Our target is the chemotaxis protein CheY, from Magnetobacterium: MKDRPYTILLVEDDEDDYLLFSEAIAETNITHEVIWVRDGEAVMQYISDEHRPDLIILDLNMPAVDGRDVLRQIKSDPLFLTIPVVVMTTSGADEDIDFCYSMGANSYIKKPDSFSNLLNTVKLIGSYWLDTVELPRGKYVNEGV

And here is the 63-residue minibinder we start from: QRPLSEPRKIFLERYAKPAEFLLKNNPEFRRAYERADEDGRFRLLIYELFDYIQARKERRRRQ

Computed backbone of the complex, before any changes:
């Protein structure tokens, strides 16, 4: 199937949503690790030369942290802008969708309304981002000298 | 990164009342639950309580 584990950075303040996502991804065939962070400061601290995720799943609607600011920070930094960001959030508002794509989000998904739909969505994300497309390696390629 | 066992424990404590109501009042669910292993039981609860979980989160966010 694939020859390496994938690191997924989940930016989500709600522990139940973290659990739901983690249970959904665990039912896939993807070899993976889910790293859970709850705010933008933790995102930027985690995403360093030593900790580069393959994919970021970002919720916009966090009470203490504006997910729009997190998206802007990620896509404004040359070290991080090439990391795919999939927004997954409850808002279906056109202005939120338009904003996220204009800021460089790679996709925008309204949070599913059932666990079955969440599982199907997670399978689609995994199939496309972690099995179909080529992902950038960034600066962490291990080359001698 | 926390192991899933801790979030599952917190979840089960948080949703104990609706889980007990479901087990008491849905014989088909109860039979499936009793036959499942620990992972299966947890997933069965997630499938059945998803709307309850989302409604609780929406209430928190409107506060």
């Amino acid at each position: 199937m694939k020859d390496r584990p994938y690191t997924i950075l989940l930016v989500e303040d709600d522990e139940d949503d973290y659990l739901l996502f983690s249970e959904a991804i665990a039912e896939t065939n993807i070899t993976h690790e889910v790293i859970w962070v709850r705010d933008g400061e933790a995102v930027m601290q985690y995403i360093s030369d030593e900790h580069r995720p393959d994919l970021i799943i970002l919720d916009l609607n966090m009470p203490a942290v504006d997910g729009r600011d997190v998206l802007r920070q990620i896509k404004s930094d040359p070290l991080f802008l090439t990391i795919p960001v999939v927004v997954m959030t409850t808002s279906g508002a056109d202005e939120d969708i338009d904003f996220c794509y204009s800021m460089g989000a790679n996709s925008y998904i309204k949070k599913p309304d059932s666990f079955s739909n969440l599982l199907n969505t997670v399978k689609l994300i995994g199939s496309y981002w972690l099995d179909t497309v080529e992902l950038p390696r960034g600066k962490y390629v291990n080359e001698g000298v | 990164q926390r192991p899933l066992s801790e979030p599952r424990k917190i979840f089960l404590e948080r949703y104990a009342k609706p889980a007990e109501f479901l087990l008491k009042n849905n014989p088909e669910f109860r039979r499936a639950y009793e036959r499942a292993d620990e992972d299966g039981r947890f997933r069965l609860l997630i499938y059945e309580l998803f709307d309850y979980i989302q409604a609780r989160k929406e209430r928190r966010r409107r506060q």

The site lies mainly along one target helix, where acidic E15, D16, D17, E23 and E27 surround hydrophobic Y18, L19 and L20. An acidic loop with D13 and D14 leads into it, and target residues K111 to F115 run alongside. The binder meets this surface with its first and third helices.

Every structure and binding outcome here comes from computation, and none from measurement. Each trial edits the best design so far, which we call the template, and is compared with it.

## Trial 1: Y15R and Y47E

Variant Y15R/Y47E, set against the target, shows a predicted loss in affinity. In the template, binder Y15 on the first helix hydrogen-bonds to target D16, while binder Y47 on the third rests against target F115 and S116. The variant cannot be placed reliably, so we can't tell which lost ring matters. The template stays.

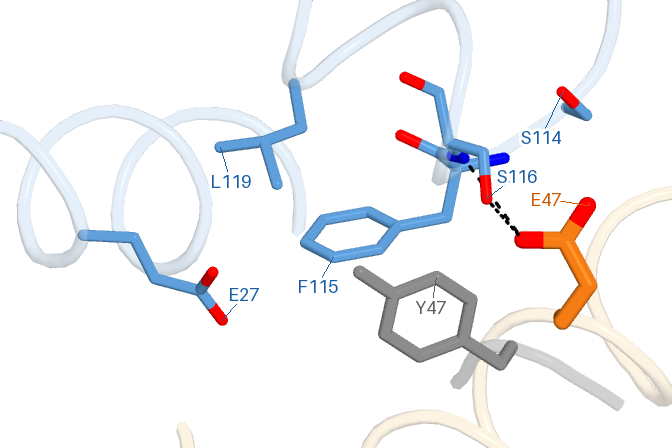
Y47E near target F115 and S116, with the old side chain gray, the new one orange and target residues blue. These views use one predicted model apiece and draw its polar contacts as dashes; the discussion ignores those that don't recur across predictions.

## Trial 2: R43Q and R60K

The R43Q/R60K variant is predicted to bind about as well as the template. On the third helix, binder Q43 trades a salt bridge to target E27 for a hydrogen bond and also touches target F115. Binder K60 keeps the bridge to target D14. These look like fair exchanges, and we keep neither.

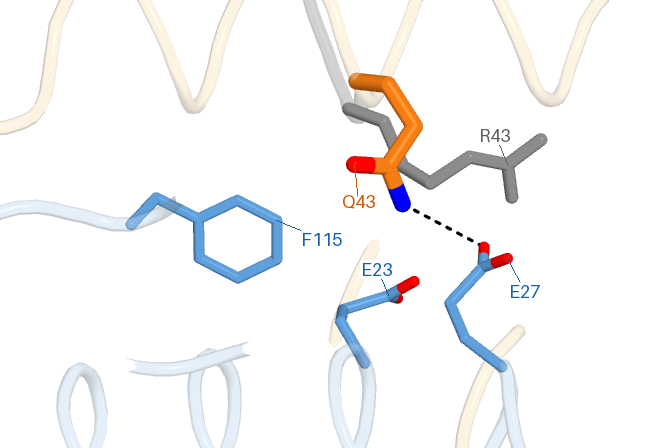
R43Q with target E23, E27 and F115.

## Trial 3: R43L and F50L

Honestly, the R43L/F50L mutant looks like a big step backward in predicted binding. Binder F50 sits mid-interface, against target L20 and D113 to F115. Leucine may fill that space poorly, and at binder position 43 it cannot pair with target E27. With no trustworthy model of the complex, those remain guesses. We drop both.

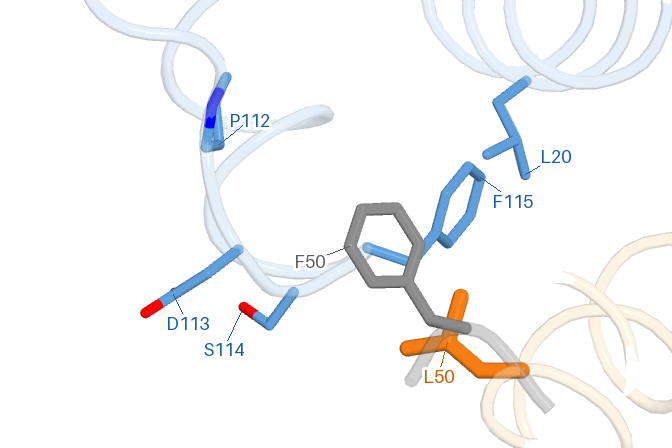
F50L with target L20 and P112 to F115.

## Trial 4: R8S, Y15Q and D51V

The expected effect of R8S/Y15Q/D51V on affinity is detrimental. Binder S8 and Q15 still hydrogen-bond to target E23 and D16 respectively, but the arginine's salt bridge and the packing of both larger side chains are gone. Binder position 51 only grazes target D113 either way. New contacts elsewhere apparently don't compensate, so the template stands.

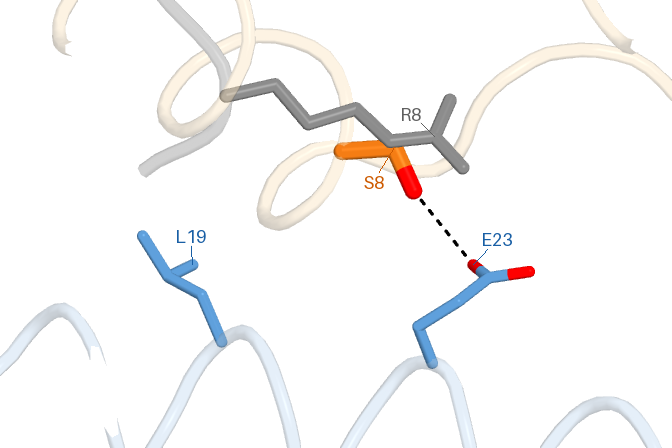
R8S with target L19 and E23.

## Trial 5: F50Y and I53F

Variant F50Y/I53F gives a loss in computed affinity. Binder Y50 keeps the old contacts, reaches target L118 and hydrogen-bonds to the backbone of target P112. Binder position 53 shifts from target D16 to L20. The contacts don't explain the loss, though burying a hydroxyl or crowding two rings could be costly. Neither edit stays.

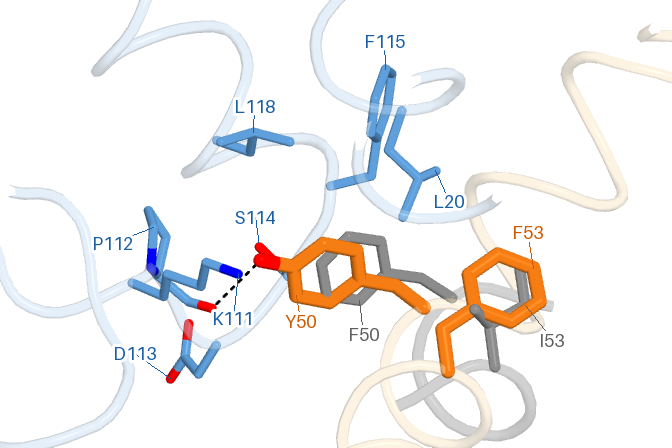
F50Y and I53F with target L20, K111 to F115, and L118.

## Trial 6: L4F and F50H

The L4F/F50H variant is modelled as a far weaker binder than the template. Binder L4, early in the first helix, had leaned on target S22. Histidine at binder position 50 is smaller and more polar than phenylalanine, plausibly a poor partner for target L20 and F115. No dependable binding pose emerges, and we discard the pair.

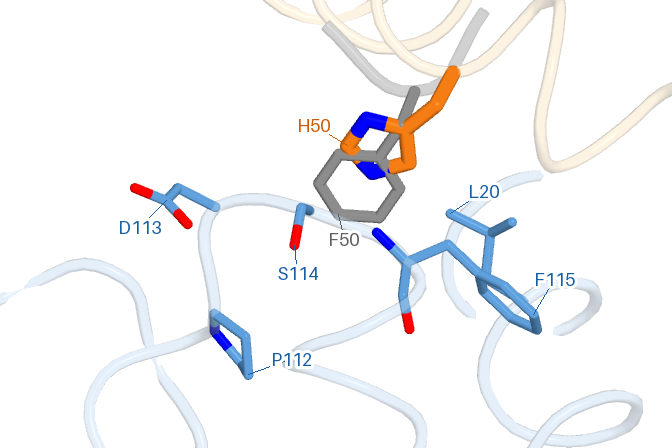
F50H with target L20 and P112 to F115.

## Trial 7: P7L and Q54R

The P7L/Q54R mutant looks like an improvement in predicted binding. Binder P7 touched only target Y18, whereas leucine also covers target E15 and L19, and generally suits a helix better. Binder Q54 hardly reached the target. Arginine there forms a salt bridge with target D17, lies against K111 and hydrogen-bonds to the P112 backbone. Binder K57 also gains a bridge to target E12. Either edit could be responsible, and both enter the template.

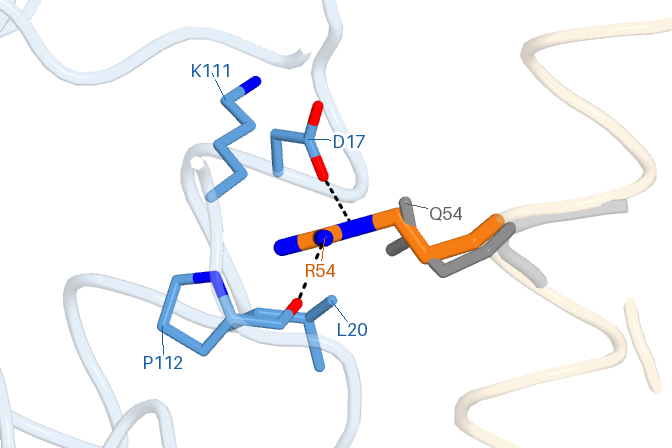
Q54R with target D17, L20, K111 and P112.

## Trial 8: L4R and Y47E

For L4R/Y47E, the predicted effect on affinity is beneficial. Binder R4 trades the contact with target S22 for one with A26 and a salt bridge to E23. Binder E47 stays against target F115 and adds hydrogen bonds to the side chain and backbone of target S116. Both edits carry forward. Notice that Y47E also appeared in trial 1, which points suspicion there toward Y15R, although the template has since changed.

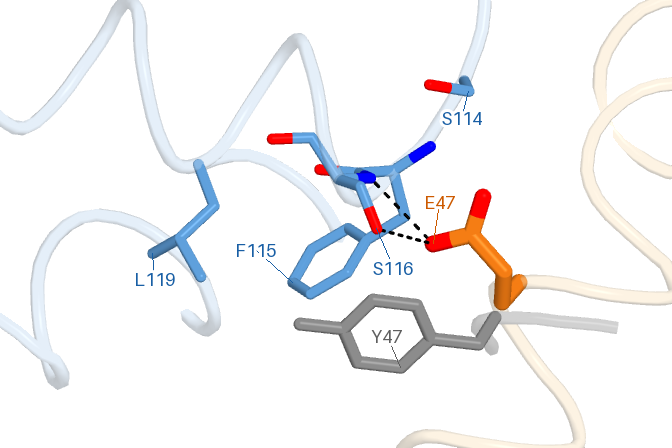
Y47E with target S114, F115, S116 and L119.

## Trial 9: R14I and R61K

Variant R14I/R61K loses predicted affinity. Binder R14 bridged target E15 and D16, and isoleucine holds on to neither. Binder R61, near the end of the third helix, bridged target D13 and touched N61 and P63, but lysine merely brushes N61. Charge alone may not suffice there, since lysine lacks arginine's reach and broad hydrogen-bonding tip. We keep the template.

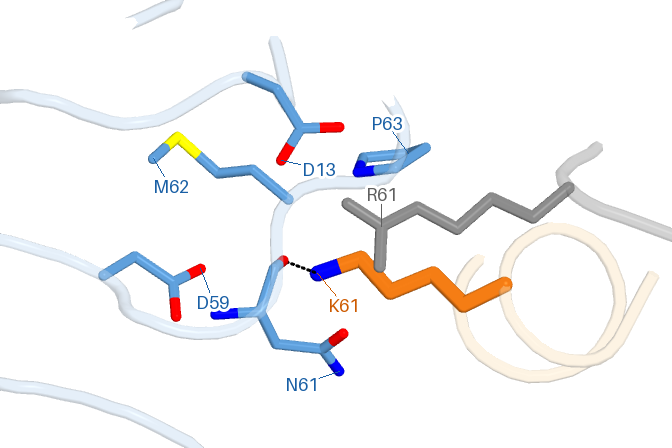
R61K with target D13, D59 and N61 to P63.

## Trial 10: R43F and R56M

The R43F/R56M variant is expected to be roughly equivalent to the template. Binder F43 gives up the bridge to target E27 but lies across target E23, E27 and F115. Binder M56 loses the bridge to target D16, and binder R60 picks that partner up, perhaps cushioning the change. Neither edit is retained.

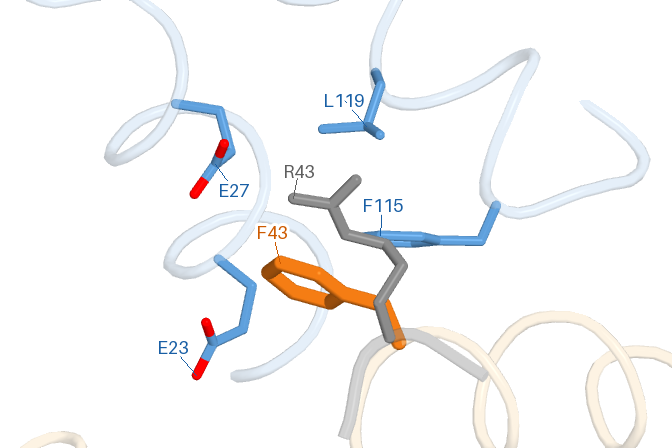
R43F with target E23, E27, F115 and L119.

## Trial 11: R8L and R61E

Honestly, R8L/R61E looks like a large setback for modelled binding. Leucine cannot make binder R8's salt bridge to target E23, and binder E61 brings a negative charge where arginine paired with target D13. Repulsion is plausible, but the variant has no reliable placement to inspect. Both edits go.

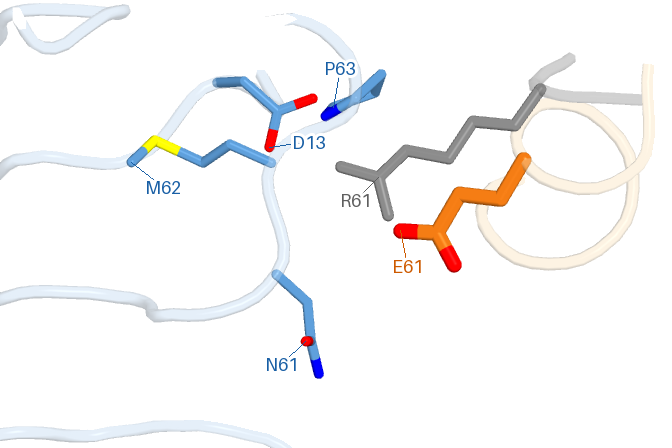
R61E with target D13 and N61 to P63.

## Trial 12: I10R and E58A

The computed effect of I10R/E58A on affinity is beneficial. Binder I10 only skimmed target E15, while arginine lies along it and forms a salt bridge, as binder R2 loses its own bridge to that residue. Binder position 58 makes no lasting contact before or after, but alanine may help by favoring the helix or removing negative charge. Both join the template.

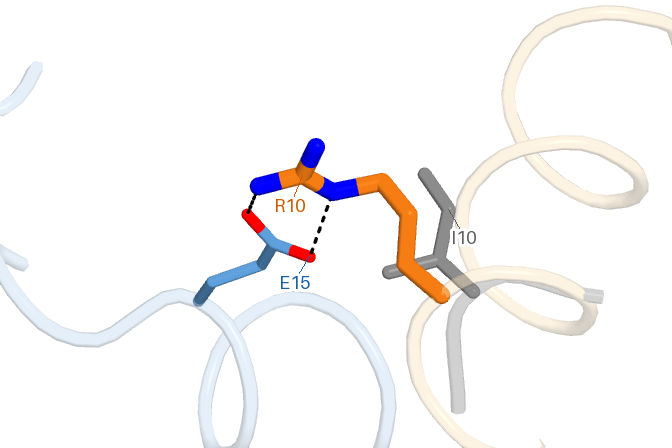
I10R with target E15.

## Trial 13: R35A, E47S and Y52E

Variant R35A/E47S/Y52E shows a predicted gain in affinity. Binder positions 35, on the second helix, and 52, on the third, stay clear of the target. Binder S47 loses the hydrogen bonds to target S116 and only grazes F115, and the bridge to target D16 passes from binder R56 to R60. These contacts don't account for the gain. All three edits carry forward.

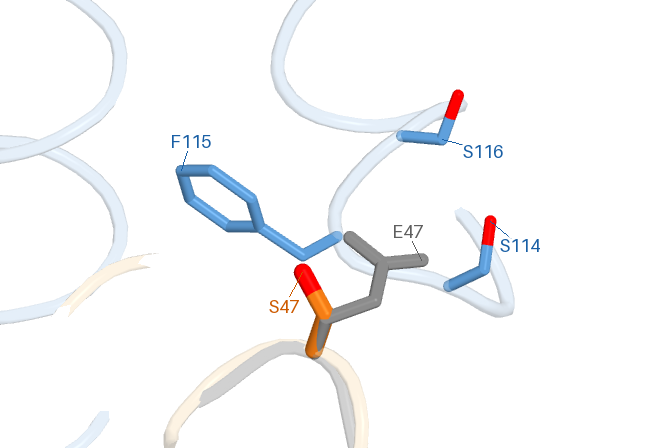
E47S with target S114, F115 and S116.

## Trial 14: F11H and F42Y

The F11H/F42Y variant is predicted to bind far more weakly than the template. Both binder phenylalanines covered target L19. Binder H11 still touches it, but Y42 retains only target E23, and binder R4 and R10 lose some packing too. The likely lesson is that this leucine wants nonpolar neighbors. We keep both phenylalanines.

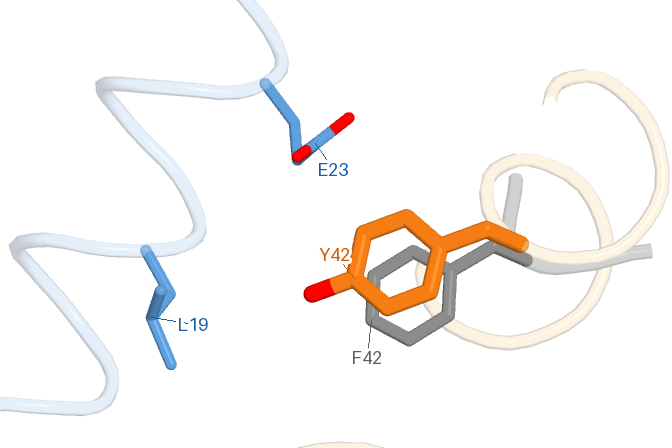
F42Y with target L19 and E23.

## Trial 15: R10I and Y15Q

The R10I/Y15Q mutant looks like a big step backward in computed binding. Restoring binder I10 removes the salt bridge to target E15, and binder Q15 no longer holds target D16. Tyrosine probably serves well because it offers a ring and a hydrogen bond together, though this pair doesn't isolate it. The template is unchanged.

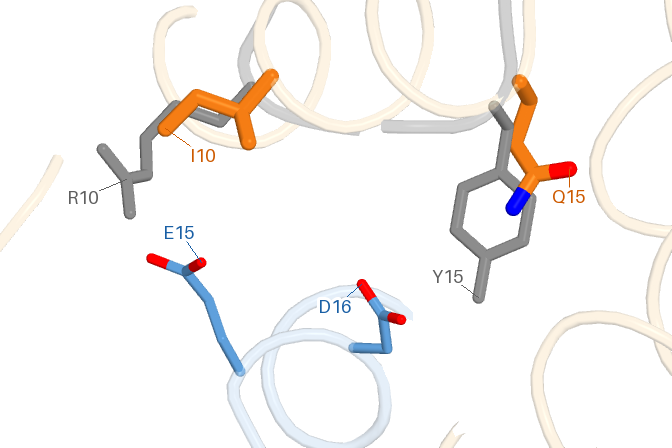
R10I and Y15Q with target E15 and D16.

## Trial 16: Q1E and F50L

The expected effect of Q1E/F50L on affinity is detrimental. Binder Q1, at the chain's start, had only faint contacts with target Y18, V34 and I35, and glutamate loses them. Binder L50 still meets target L20, D113 and S114 but misses F115, consistent with leucine being too small here. We take neither.

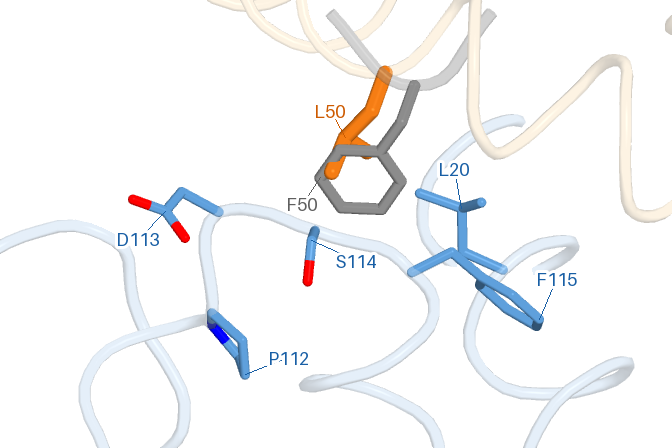
F50L with target L20 and P112 to F115.

## Trial 17: L7T and S47Y

Variant L7T/S47Y comes out with lower predicted affinity. Binder T7 keeps target Y18 and L19 but no longer reaches E15. Binder Y47 regains target F115 and S116, while binder R43 loses F115 and I46 loses target L20. The ring may displace its neighbors, or threonine may suit the helix poorly. The template holds.

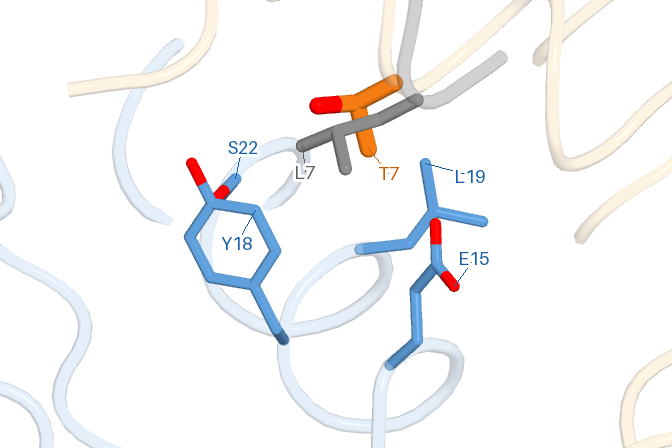
L7T with target E15, Y18, L19 and S22.

## Trial 18: F11I and Y15K

The F11I/Y15K variant is modelled as a much weaker binder than the template. It removes the binder rings that face target L19 and D16, and no credible pose remains. Lysine could in principle pair with that aspartate, but as in trial 1, a positive charge seems no substitute for binder Y15. We discard both.

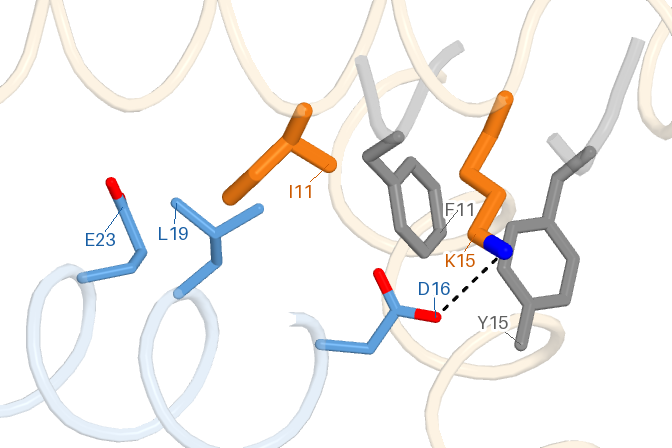
F11I and Y15K with target D16, L19 and E23.

## Trial 19: R43H and R54K

Honestly, R43H/R54K looks like a wash for predicted binding. Binder H43 replaces the bridge to target E27 with a hydrogen bond to E23, and touches E23, E27 and F115. Binder K54 loses the bridge to target D17. That bridge may be dispensable, or histidine may offset its loss. We stay with the template.

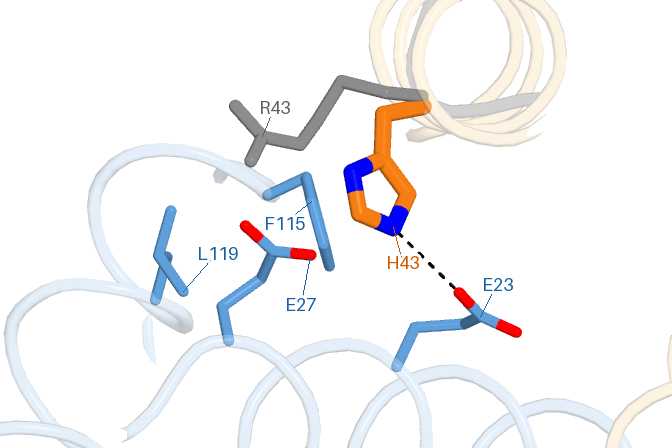
R43H with target E23, E27, F115 and L119.

## What the target wants

The best design overall comes from trial 13: QRPRSELRKRFLERYAKPAEFLLKNNPEFRRAYEAADEDGRFRLLISELFDEIRARKARRRRQ

It carries L4R, P7L, I10R, R35A, Y47S, Y52E, Q54R and E58A. Its modelled interface is confident, and it is predicted to bind far better than the starting design.

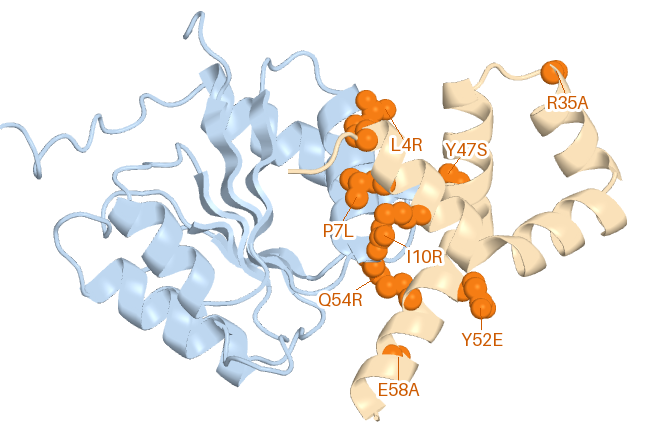
The final complex, with the target pale blue, the binder pale orange and side chains that differ from the start as orange spheres.

The predictions favor a hydrophobic center ringed by positive charge, though edits always came in groups, so individual credit is inferred. At the center, they favor binder L7, F11 and F42 over target L19, and F50 against target L20 and F115, flanked by I46 and I53, which were kept throughout. They also favor binder Y15 on target D16, since every variant replacing it fares worse.

Around the rim, they favor binder arginines at 4 and 8 for target E23, at 10 and 14 for target E15 and D16, and at 61 for target D13. Binder R54, K57 and R60 meet the acids around target D14 and D17, though 54 and 60 appear to tolerate lysine. Binder position 43 accepts glutamine, phenylalanine or histidine, and 47 needs no large side chain.

What the predictions argue against is shrinking the central phenylalanines or making them more polar, replacing binder Y15, and stripping or reversing the positive charges that face target D13, E15 and E23.